The target is the large ribosomal RNA subunit accumulation protein YceD from Oxalobacteraceae.

Target sequence: MDAVLDDPGEFCRKNQQREGRVKVADLERLSVVCASKSGELQWAVTGRISPSGHSQLDLTVKGRIDLICQRCLEAFSFDLDSRAAIILAGSEEAADEIEDALDDDDPTEVIVGGEKIDILVLVEDEVLLTIPLSPRHDICPDTSRLVFGEKRESPFAVLKNLKTDGNKKN

Starting binder: QIFDFASFASRRFSRQDIYDFLYYLMKNKGKTAEEILEILKKYLSPRLIRIAKRILKKLEKKKKQ

A model of the two together, with the target as the first chain:
């Protein structure tokens, strides 16, 4: 597959570049949260050696996805243009050491590189990290259909049902 | 009541969602960072797990101070 790096270390040492497109319909985790499976994402990955001497991937993801507006509950097109810098470590311990050396506000990520890297997993993660908590139109097209008084259930609402304290009585 | 990490993993989330989720577990449910990470490994990609780990380290640092 063109989206799999069989030798990420060599990719970085040789400053290689790879690019492609992927349909939203082919990204299972993203498809679940989108208003439709329509749409296509453009991605690019460049390998390099960071100033600190680490293998690094520079990922870009661009495109449009359909989301449900949390104000009017209608679908809308969300534009994204996202970038990530990802250092490749040889082990979890090495990754921890690299992260510990980063400034607290450094956005650079560290992952364990392993033998192969699936770029599409990175692309899907990047899109999911970019979607706002409460996506909305700038200006909703039909305000007569707004649902007032109810917020979209937080991902954390399911955790209110997790009981660790047995003191509550019925 | 039902704890549902699959719902978390399959819904849209941002770094803020991850922070709020982890903060809630540590503050309100008494979970350690290690316990949280073991649960999340079942649902999140390795990249997302490392993001969570870094956030948890920051949350633990604040708690100690």
């Amino acid at each position: 597959m063109d989206a799999v790096l069989d030798d990420p270390g060599e990719f970085c040492r040789k400053n290689q570049q790879r690019e492609g497109r992927v349909k939203v319909a082919d990204l299972e985790r993203l498809s679940v949260v989108c208003a439709s499976k329509s749409g296509e994402l453009q991605w690019a990955v460049t390998g390099r050696i960071s100033p600190s001497g680490h293998s690094q991937l520079d990922l870009t993801v661009k495109g449009r996805i359909d989301l449900i507006c949390q104000r009017c509950l209608e679908a809308f097109s969300f534009d994204l243009d996202s970038r990530a810098a990802i250092i490749l470590a040889g082990s979890e311990e090495a990754a921890d050491e690299i992260e510990d050396a980063l400034d607290d506000d450094d956005p650079t990520e560290v992952i364990v590189g392993g033998e192969k890297i699936d770029i599409l997993v990175l692309v899907e993660d990047e899109v999911l990290l970019t979607i706002p908590l409460s996506p909305r139109h700038d200006i909703c097209p039909d305000t007569s259909r707004l649902v007032f008084g109810e917020k979209r259930e937080s991902p954390f609402a399911v955790l209110k049902n997790l009981k660790t304290d047995g003191n509550k009585k019925n | 009541q039902i704890f549902d990490f699959a719902s978390f993993a399959s819904r849209r989330f941002s770094r803020q969602d991850i922070y709020d989720f982890l903060y809630y577990l540590m503050k309100n449910k008494g979970k350690t960072a290690e316990e949280i990470l073991e649960i999340l490994k079942k649902y999140l990609s390795p990249r997302l797990i490392r993001i969570a780990k870094r956030i948890l380290k920051k949350l633990e640092k604040k708690k100690k101070q």

All structures and binding effects here are computed estimates that await experimental confirmation.

Step 1 puts glutamate in place of the binder's Lys27, which has no steady contact, and tyrosine in place of Arg47. This helix 4 arginine forms salt bridges with target Glu109 and Glu126 and lies against Ile86, Ile111, Leu122 and Asp125. Might the variant bind more poorly than its parent, the best design so far?

Prediction: Yes, poorer binding is expected. The binder shifts, and Tyr47 keeps the packing and hydrogen-bonds to target Glu126, but a neutral ring probably cannot replace the charge pairing.

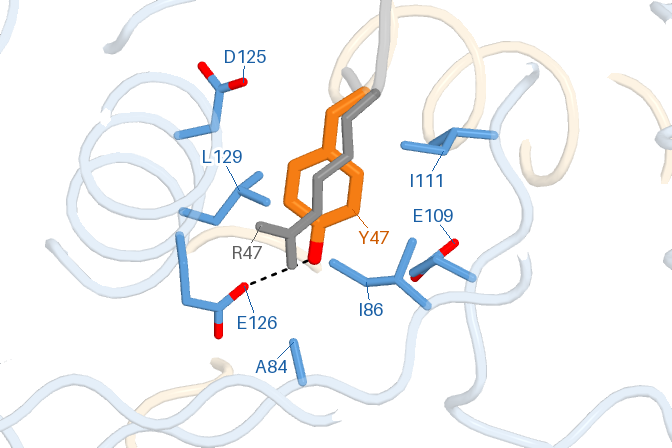
Tyrosine in place of Arg47 near target Glu109 and Glu126, with the old side chain gray, the new one orange and target residues blue. In every panel, a dashed line is a polar contact in that particular model; the description keeps to bonds found in a majority of the models.

Step 2 tries isoleucine in place of Tyr24, which touches target Leu159, and glutamine in place of Arg50. That helix 4 arginine pairs with target Glu92, Asp96 and Glu99 and hydrogen-bonds to the Val110 backbone. How should the variant rank against the parent?

Prediction: Below it. Ile24 loses contact and Gln50 only rests against target Val110. Either loss could matter.

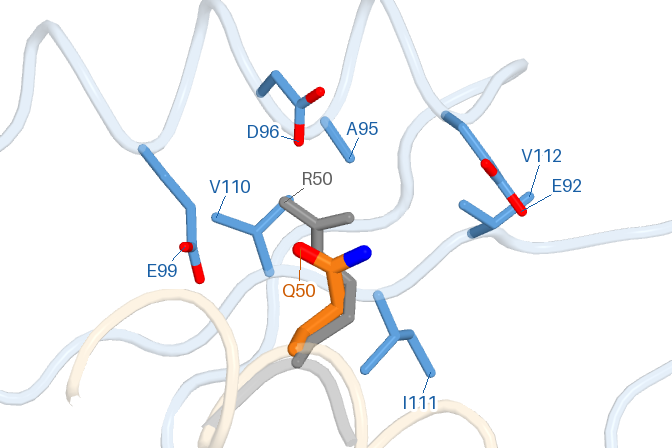
Glutamine in place of Arg50, with target Glu92, Asp96 and Glu99.

Step 3 changes binder loops, with tyrosine in place of the noncontacting Phe3 and methionine in place of Phe13, which rests on target Leu128. Does binding rise?

Prediction: No, it stays about flat, so the parent is kept. Tyr3 makes no steady contact and Met13 just grazes target Leu128, Leu129 and Ile131, suggesting that the original ring contributes little.

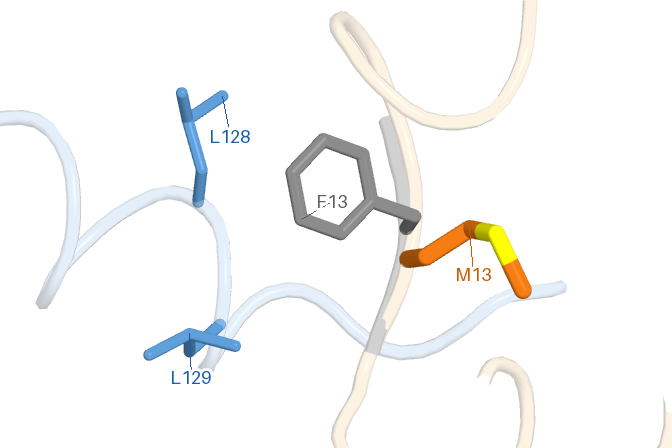
Methionine in place of Phe13, with target Leu128 and Leu129.

Step 4 places tyrosine at the binder's noncontacting Leu22, serine at the salt-bridging Arg50, and asparagine at Lys58, which hydrogen-bonds to the target's Asp104 backbone. Does this raise binding?

Prediction: It doesn't; it lowers it greatly. No reliable pose emerges. Serine lacks arginine's reach and charge, a plausible cause, though the mutations cannot be separated.

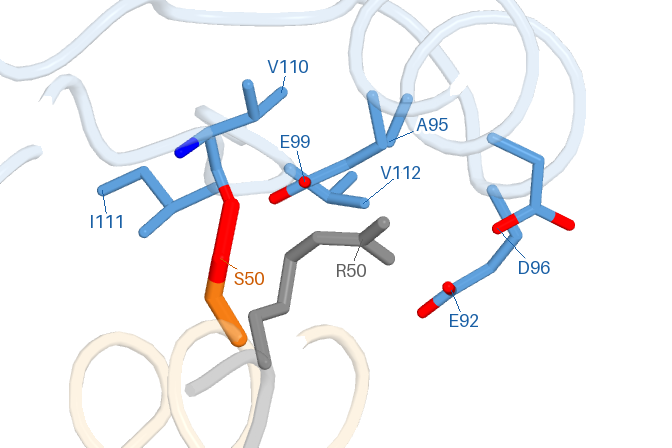
Serine in place of Arg50, with target Glu92, Asp96 and Glu99.

Step 5 has glutamate in place of the noncontacting Asp20, lysine in place of Arg47, the partner of target Glu109 and Glu126, and valine in place of Lys57, which pairs with target Asp100. What does this do to affinity?

Prediction: It reduces it, and the binder's placement becomes uncertain. Lysine may not reproduce arginine's hydrogen bonding, while valine removes a charge.

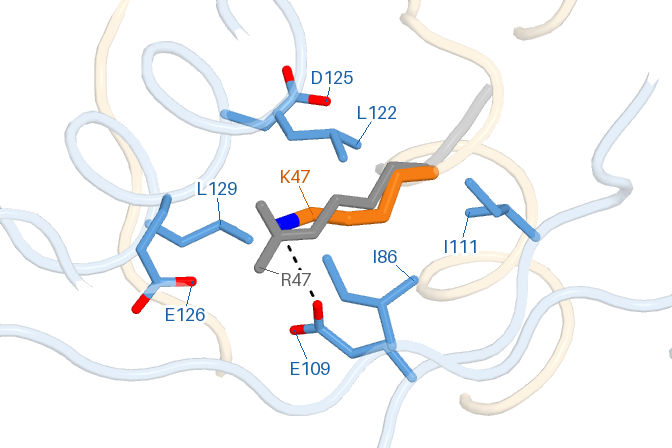
Lysine in place of Arg47, with target Glu109 and Glu126.

Step 6 puts arginine in place of the noncontacting Asp20, alanine in place of Phe21, which meets target Phe156, and lysine in place of Arg50 at the acidic patch. Might this variant bind more poorly?

Prediction: Yes, much more poorly, with no dependable pose. Lysine's single amino group may bridge the target's acids less well, but the missing aromatic ring could also be responsible.

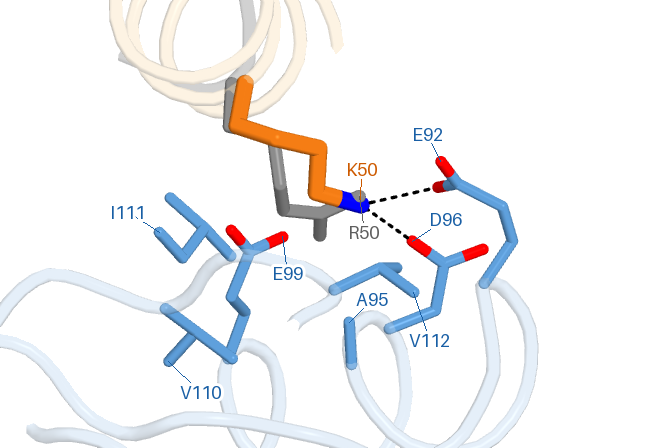
Lysine in place of Arg50, with target Glu92, Asp96 and Glu99.

Step 7 tries phenylalanine in place of the salt-bridging Arg50 and histidine in place of Arg54, which hydrogen-bonds to the target backbone at Asp103, Asp106 and Thr108. Where should it rank?

Prediction: Far below the parent. Its position on the target is unresolved. Both rings probably lack the charge and reach that this oxygen-rich surface favors.

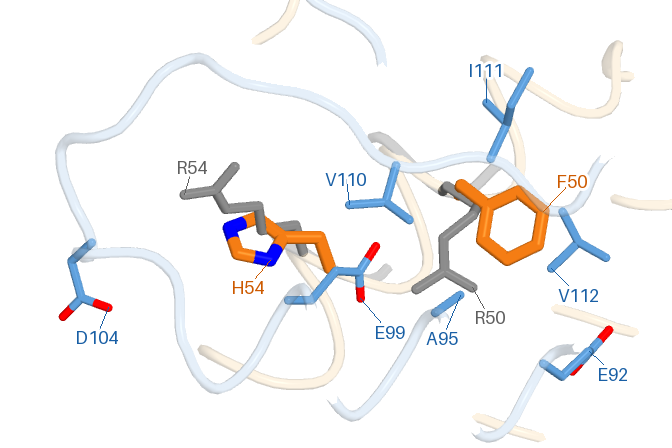
Phenylalanine and histidine in place of Arg50 and Arg54, with target Glu92, Glu99 and Asp104.

Step 8 puts lysine in place of the binder's loop residue Arg11, which brushes target Val33, and isoleucine in place of Arg50, beside target Glu92, Asp96 and Glu99. Does binding rise?

Prediction: No, it falls sharply, and no pose can be trusted. The first mutation is conservative and peripheral, so the lost charge at position 50 is the likelier cause.

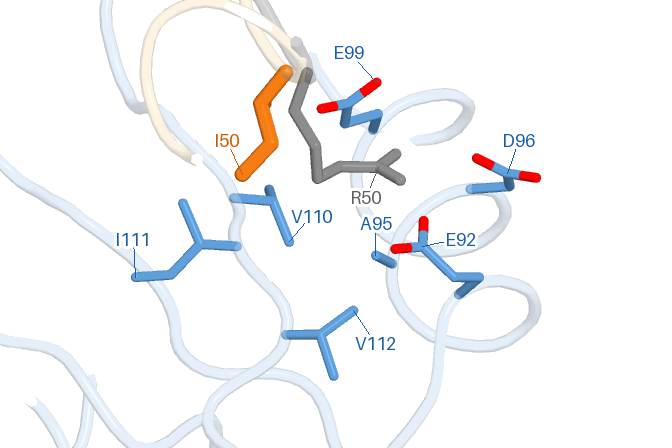
Isoleucine in place of Arg50 near target Glu92, Asp96 and Glu99, with the variant overlaid on the parent's pose.

Step 9 has threonine in place of Ser45, a loop residue hydrogen-bonded to target Asp125, and arginine in place of Lys61, which pairs with target Asp104. Does this raise binding?

Prediction: It does, and the variant becomes the parent. Thr45 keeps the hydrogen bond and now packs against target Val121 and Asp125, while Arg61 keeps the salt bridge. The extra methyl group, the broader charged tip or both may help.

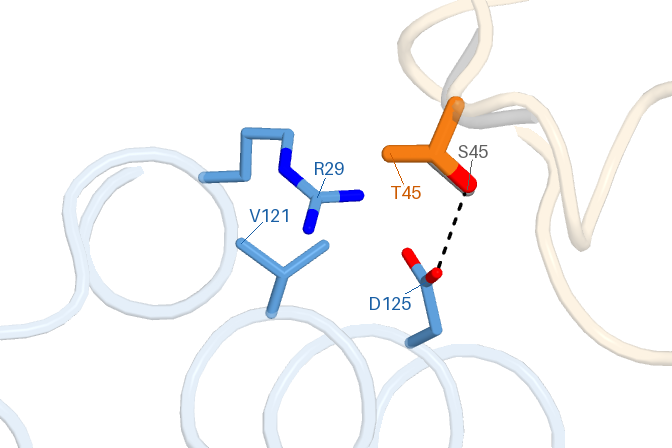
Threonine in place of Ser45, with target Val121 and Asp125.

Step 10 tries arginine in place of the noncontacting Tyr23 and methionine in place of Leu48, which lies on target Asp125 and Leu129. What happens to affinity?

Prediction: It is left much the same, and neither mutation is kept. Arg23 finds no partner. Met48 also reaches target Leu128, but apparently serves no better than leucine.

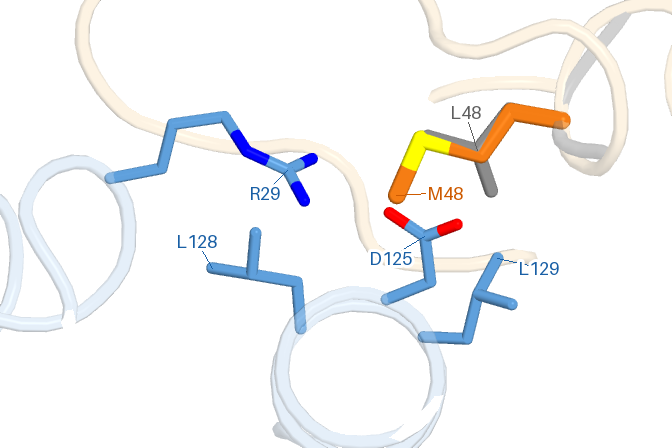
Methionine in place of Leu48, with target Asp125, Leu128 and Leu129.

Step 11 puts proline in place of Arg12, methionine in place of Phe13 and glutamate in place of the noncontacting Asn28. In the parent's loop, Arg12 only skims target Leu133, and Phe13 skims Leu128 and Leu129. Might binding be poorer?

Prediction: No; it should be better, and all three mutations carry forward. The pose shifts and Pro12 nestles against target Val33, Leu128 and Ile131. Binder Met13 and Ser14 form backbone hydrogen bonds with target Leu128 and Ile131, respectively, and Arg15 gains a salt bridge to target Glu126. Glu28 stays free. Since Met13 brought no gain in step 3, proline may be shaping the loop, though no variant isolates it.

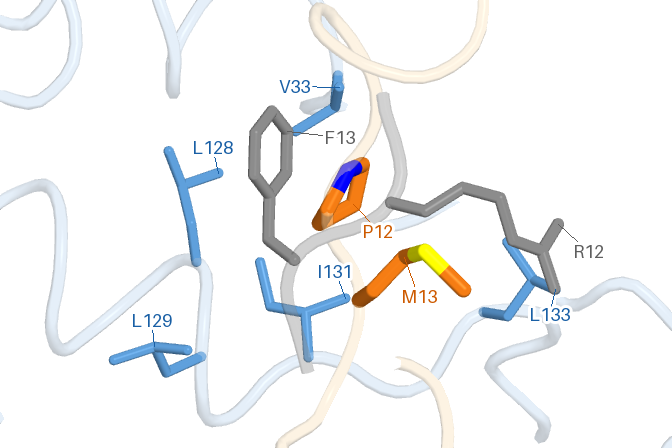
Proline and methionine in place of Arg12 and Phe13, with target Val33, Leu128 and Ile131.

Step 12 has tyrosine in place of Ser14, whose backbone bonds to target Ile131, and leucine in place of Arg47, still paired with target Glu109 and Glu126. How should it rank?

Prediction: Far below the parent. The binder moves, and Tyr14 packs on target Val33, Ile131 and Leu133 without the backbone bond. Leu47 retains some packing but no salt bridges. Hydrophobic contact seems a poor trade for these polar links.

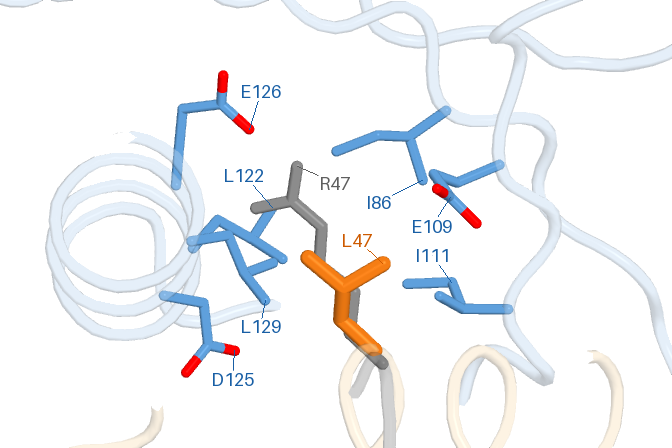
Leucine in place of Arg47, with target Glu109, Ile111 and Glu126.

Step 13 tries glutamine in place of Pro12, which sits against target Val33, Leu128 and Ile131, and leucine in place of Tyr24, currently without steady contact. Does binding rise?

Prediction: No, it falls. Gln12 makes a backbone hydrogen bond with target Leu133 but gives up the packing, and Leu24 remains unengaged. This supports a role for proline's compact ring.

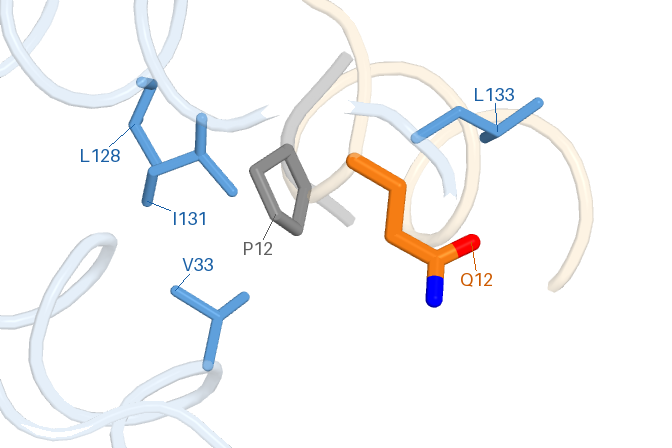
Glutamine in place of Pro12, with target Val33, Leu128, Ile131 and Leu133.

Step 14 places tryptophan at the binder's Met13, backbone-bonded to target Leu128, leucine at the salt-bridging Arg50, and asparagine at Arg54, which grips the backbone of the target's acidic loop. Does this raise binding?

Prediction: It doesn't; it lowers it severely. The complex has no reliable arrangement. Losing both arginines is a likely reason, although tryptophan's bulk could contribute.

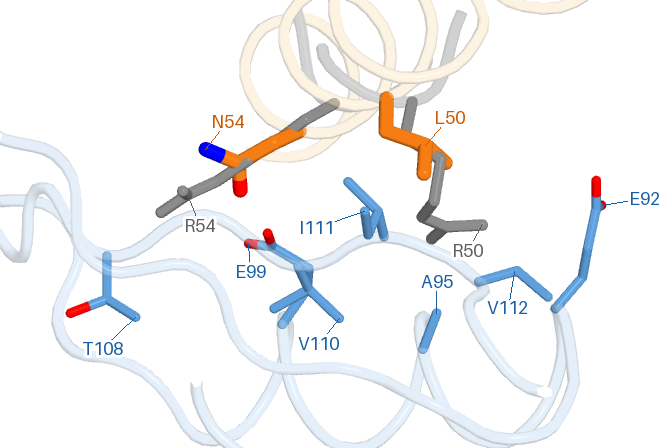
Leucine and asparagine in place of Arg50 and Arg54, with target Glu92, Glu99 and Thr108.

Step 15 puts arginine in place of Ser10, which grazes target Val33, with glutamate in place of Lys27 and methionine in place of Lys29, both noncontacting residues of binder helix 2. What does this do to affinity?

Prediction: It raises it, making this the parent. Arg10 and Glu27 have no steady partners, but Met29 touches target Leu159. Binder Phe8 also gains contact with target Phe156 and Leu159, and Phe3 with Leu162. Methionine may help gather this hydrophobic stretch of the target, though credit cannot be divided.

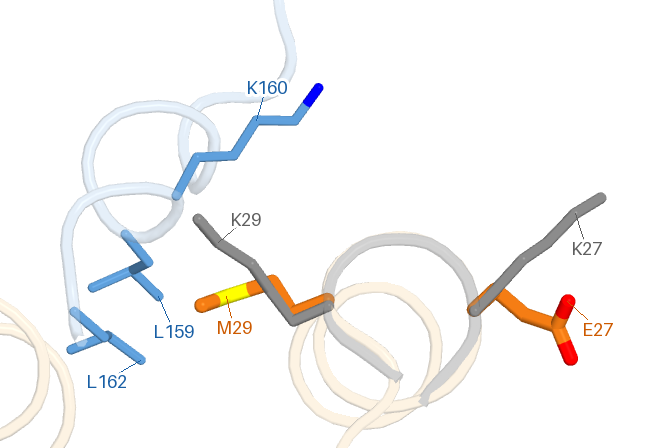
Methionine and glutamate in place of Lys29 and Lys27 near target Leu159, Lys160 and Leu162, with the parent overlaid on the variant's pose.

Step 16 has valine in place of Asp17, glycine in place of Thr45 and glutamate in place of Arg50. The first two hydrogen-bond to the target's Leu133 backbone and Asp125, respectively, and the third pairs with its acidic patch. Might binding be poorer?

Prediction: Yes, far poorer, with no convincing pose. Glu50 would probably repel the target's acids, and the other mutations remove hydrogen-bonding side chains.

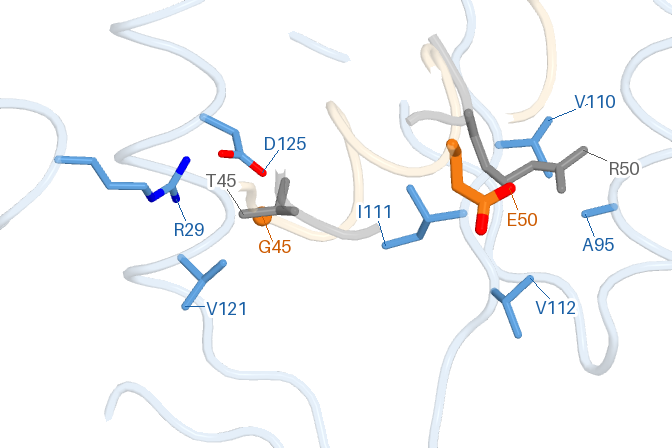
Glutamate and glycine in place of Arg50 and Thr45, with target Ala95, Val110 and Asp125.

Step 17 tries methionine in place of Tyr24, now against target Ser154, Phe156 and Ala157, tryptophan in place of Leu48, on target Asp125 and Leu129, and leucine in place of the salt-bridging Arg50. Where should it rank?

Prediction: Far below the parent. Met24 loses contact, Trp48 adds target Leu128, and Leu50 merely packs on target Ala95 and Ile111. The lost salt bridges probably dominate, with reduced packing around target Leu159 and Leu162 adding to the cost.

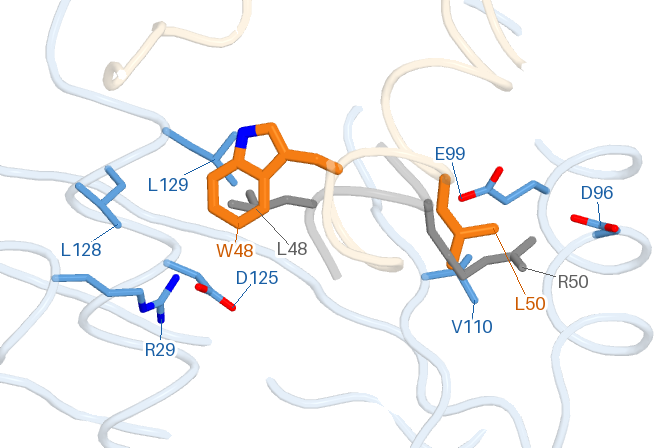
Leucine and tryptophan in place of Arg50 and Leu48, with target Asp96, Glu99 and Leu128.

Step 18 puts glutamate in place of Arg15, which pairs with target Glu109 and Glu126, tryptophan in place of Met29, on target Leu159, and arginine in place of Lys53, paired with target Asp96. Does binding rise?

Prediction: No, it falls steeply. The pose shifts, Glu15 disengages, Trp29 meets target Lys163 instead, and Arg53 keeps its salt bridge. Charge reversal is the likeliest cause, perhaps compounded by lost hydrophobic contacts.

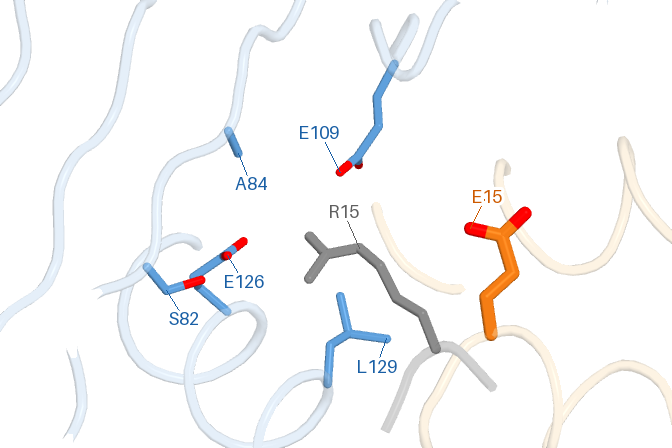
Glutamate in place of Arg15, with target Glu109, Glu126 and Leu129.

The best design comes from step 15, carries the mutations of steps 9 and 11 too, and is predicted to bind far better than the starting binder.

Final binder: QIFDFASFARRPMSRQDIYDFLYYLMEEMGKTAEEILEILKKYLTPRLIRIAKRILKKLERKKKQ

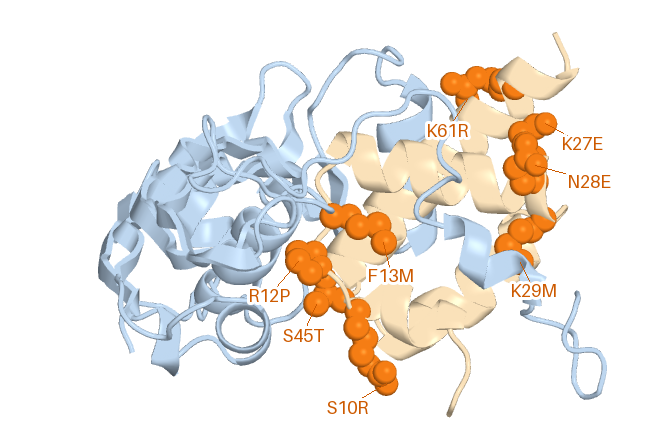
The final complex, with the target pale blue, the binder pale orange and side chains that differ from the start as orange spheres.

The predictions favor a positively charged binder face. Binder Arg50 meets target Glu92, Asp96 and Glu99, Arg47 and Arg15 meet Glu109 and Glu126, and Arg54 bonds to the acidic loop's backbone. Binder Lys53, Lys57, Lys58 and Arg61 extend that face. Every variant replacing one of those four main arginines fares worse, even with lysine, although each also carries other mutations.

Around this face, the predictions favor a small hydroxyl side chain at binder position 45, leucine or methionine at 48, and proline at 12 in a loop that bonds to the target's backbone. Binder Phe8, Phe21, Tyr24 and Met29 supply hydrophobic cover around target Phe156 and Leu159. The changes to avoid are placing acids opposite the target's acids and trading salt bridges or backbone hydrogen bonds for hydrophobic bulk.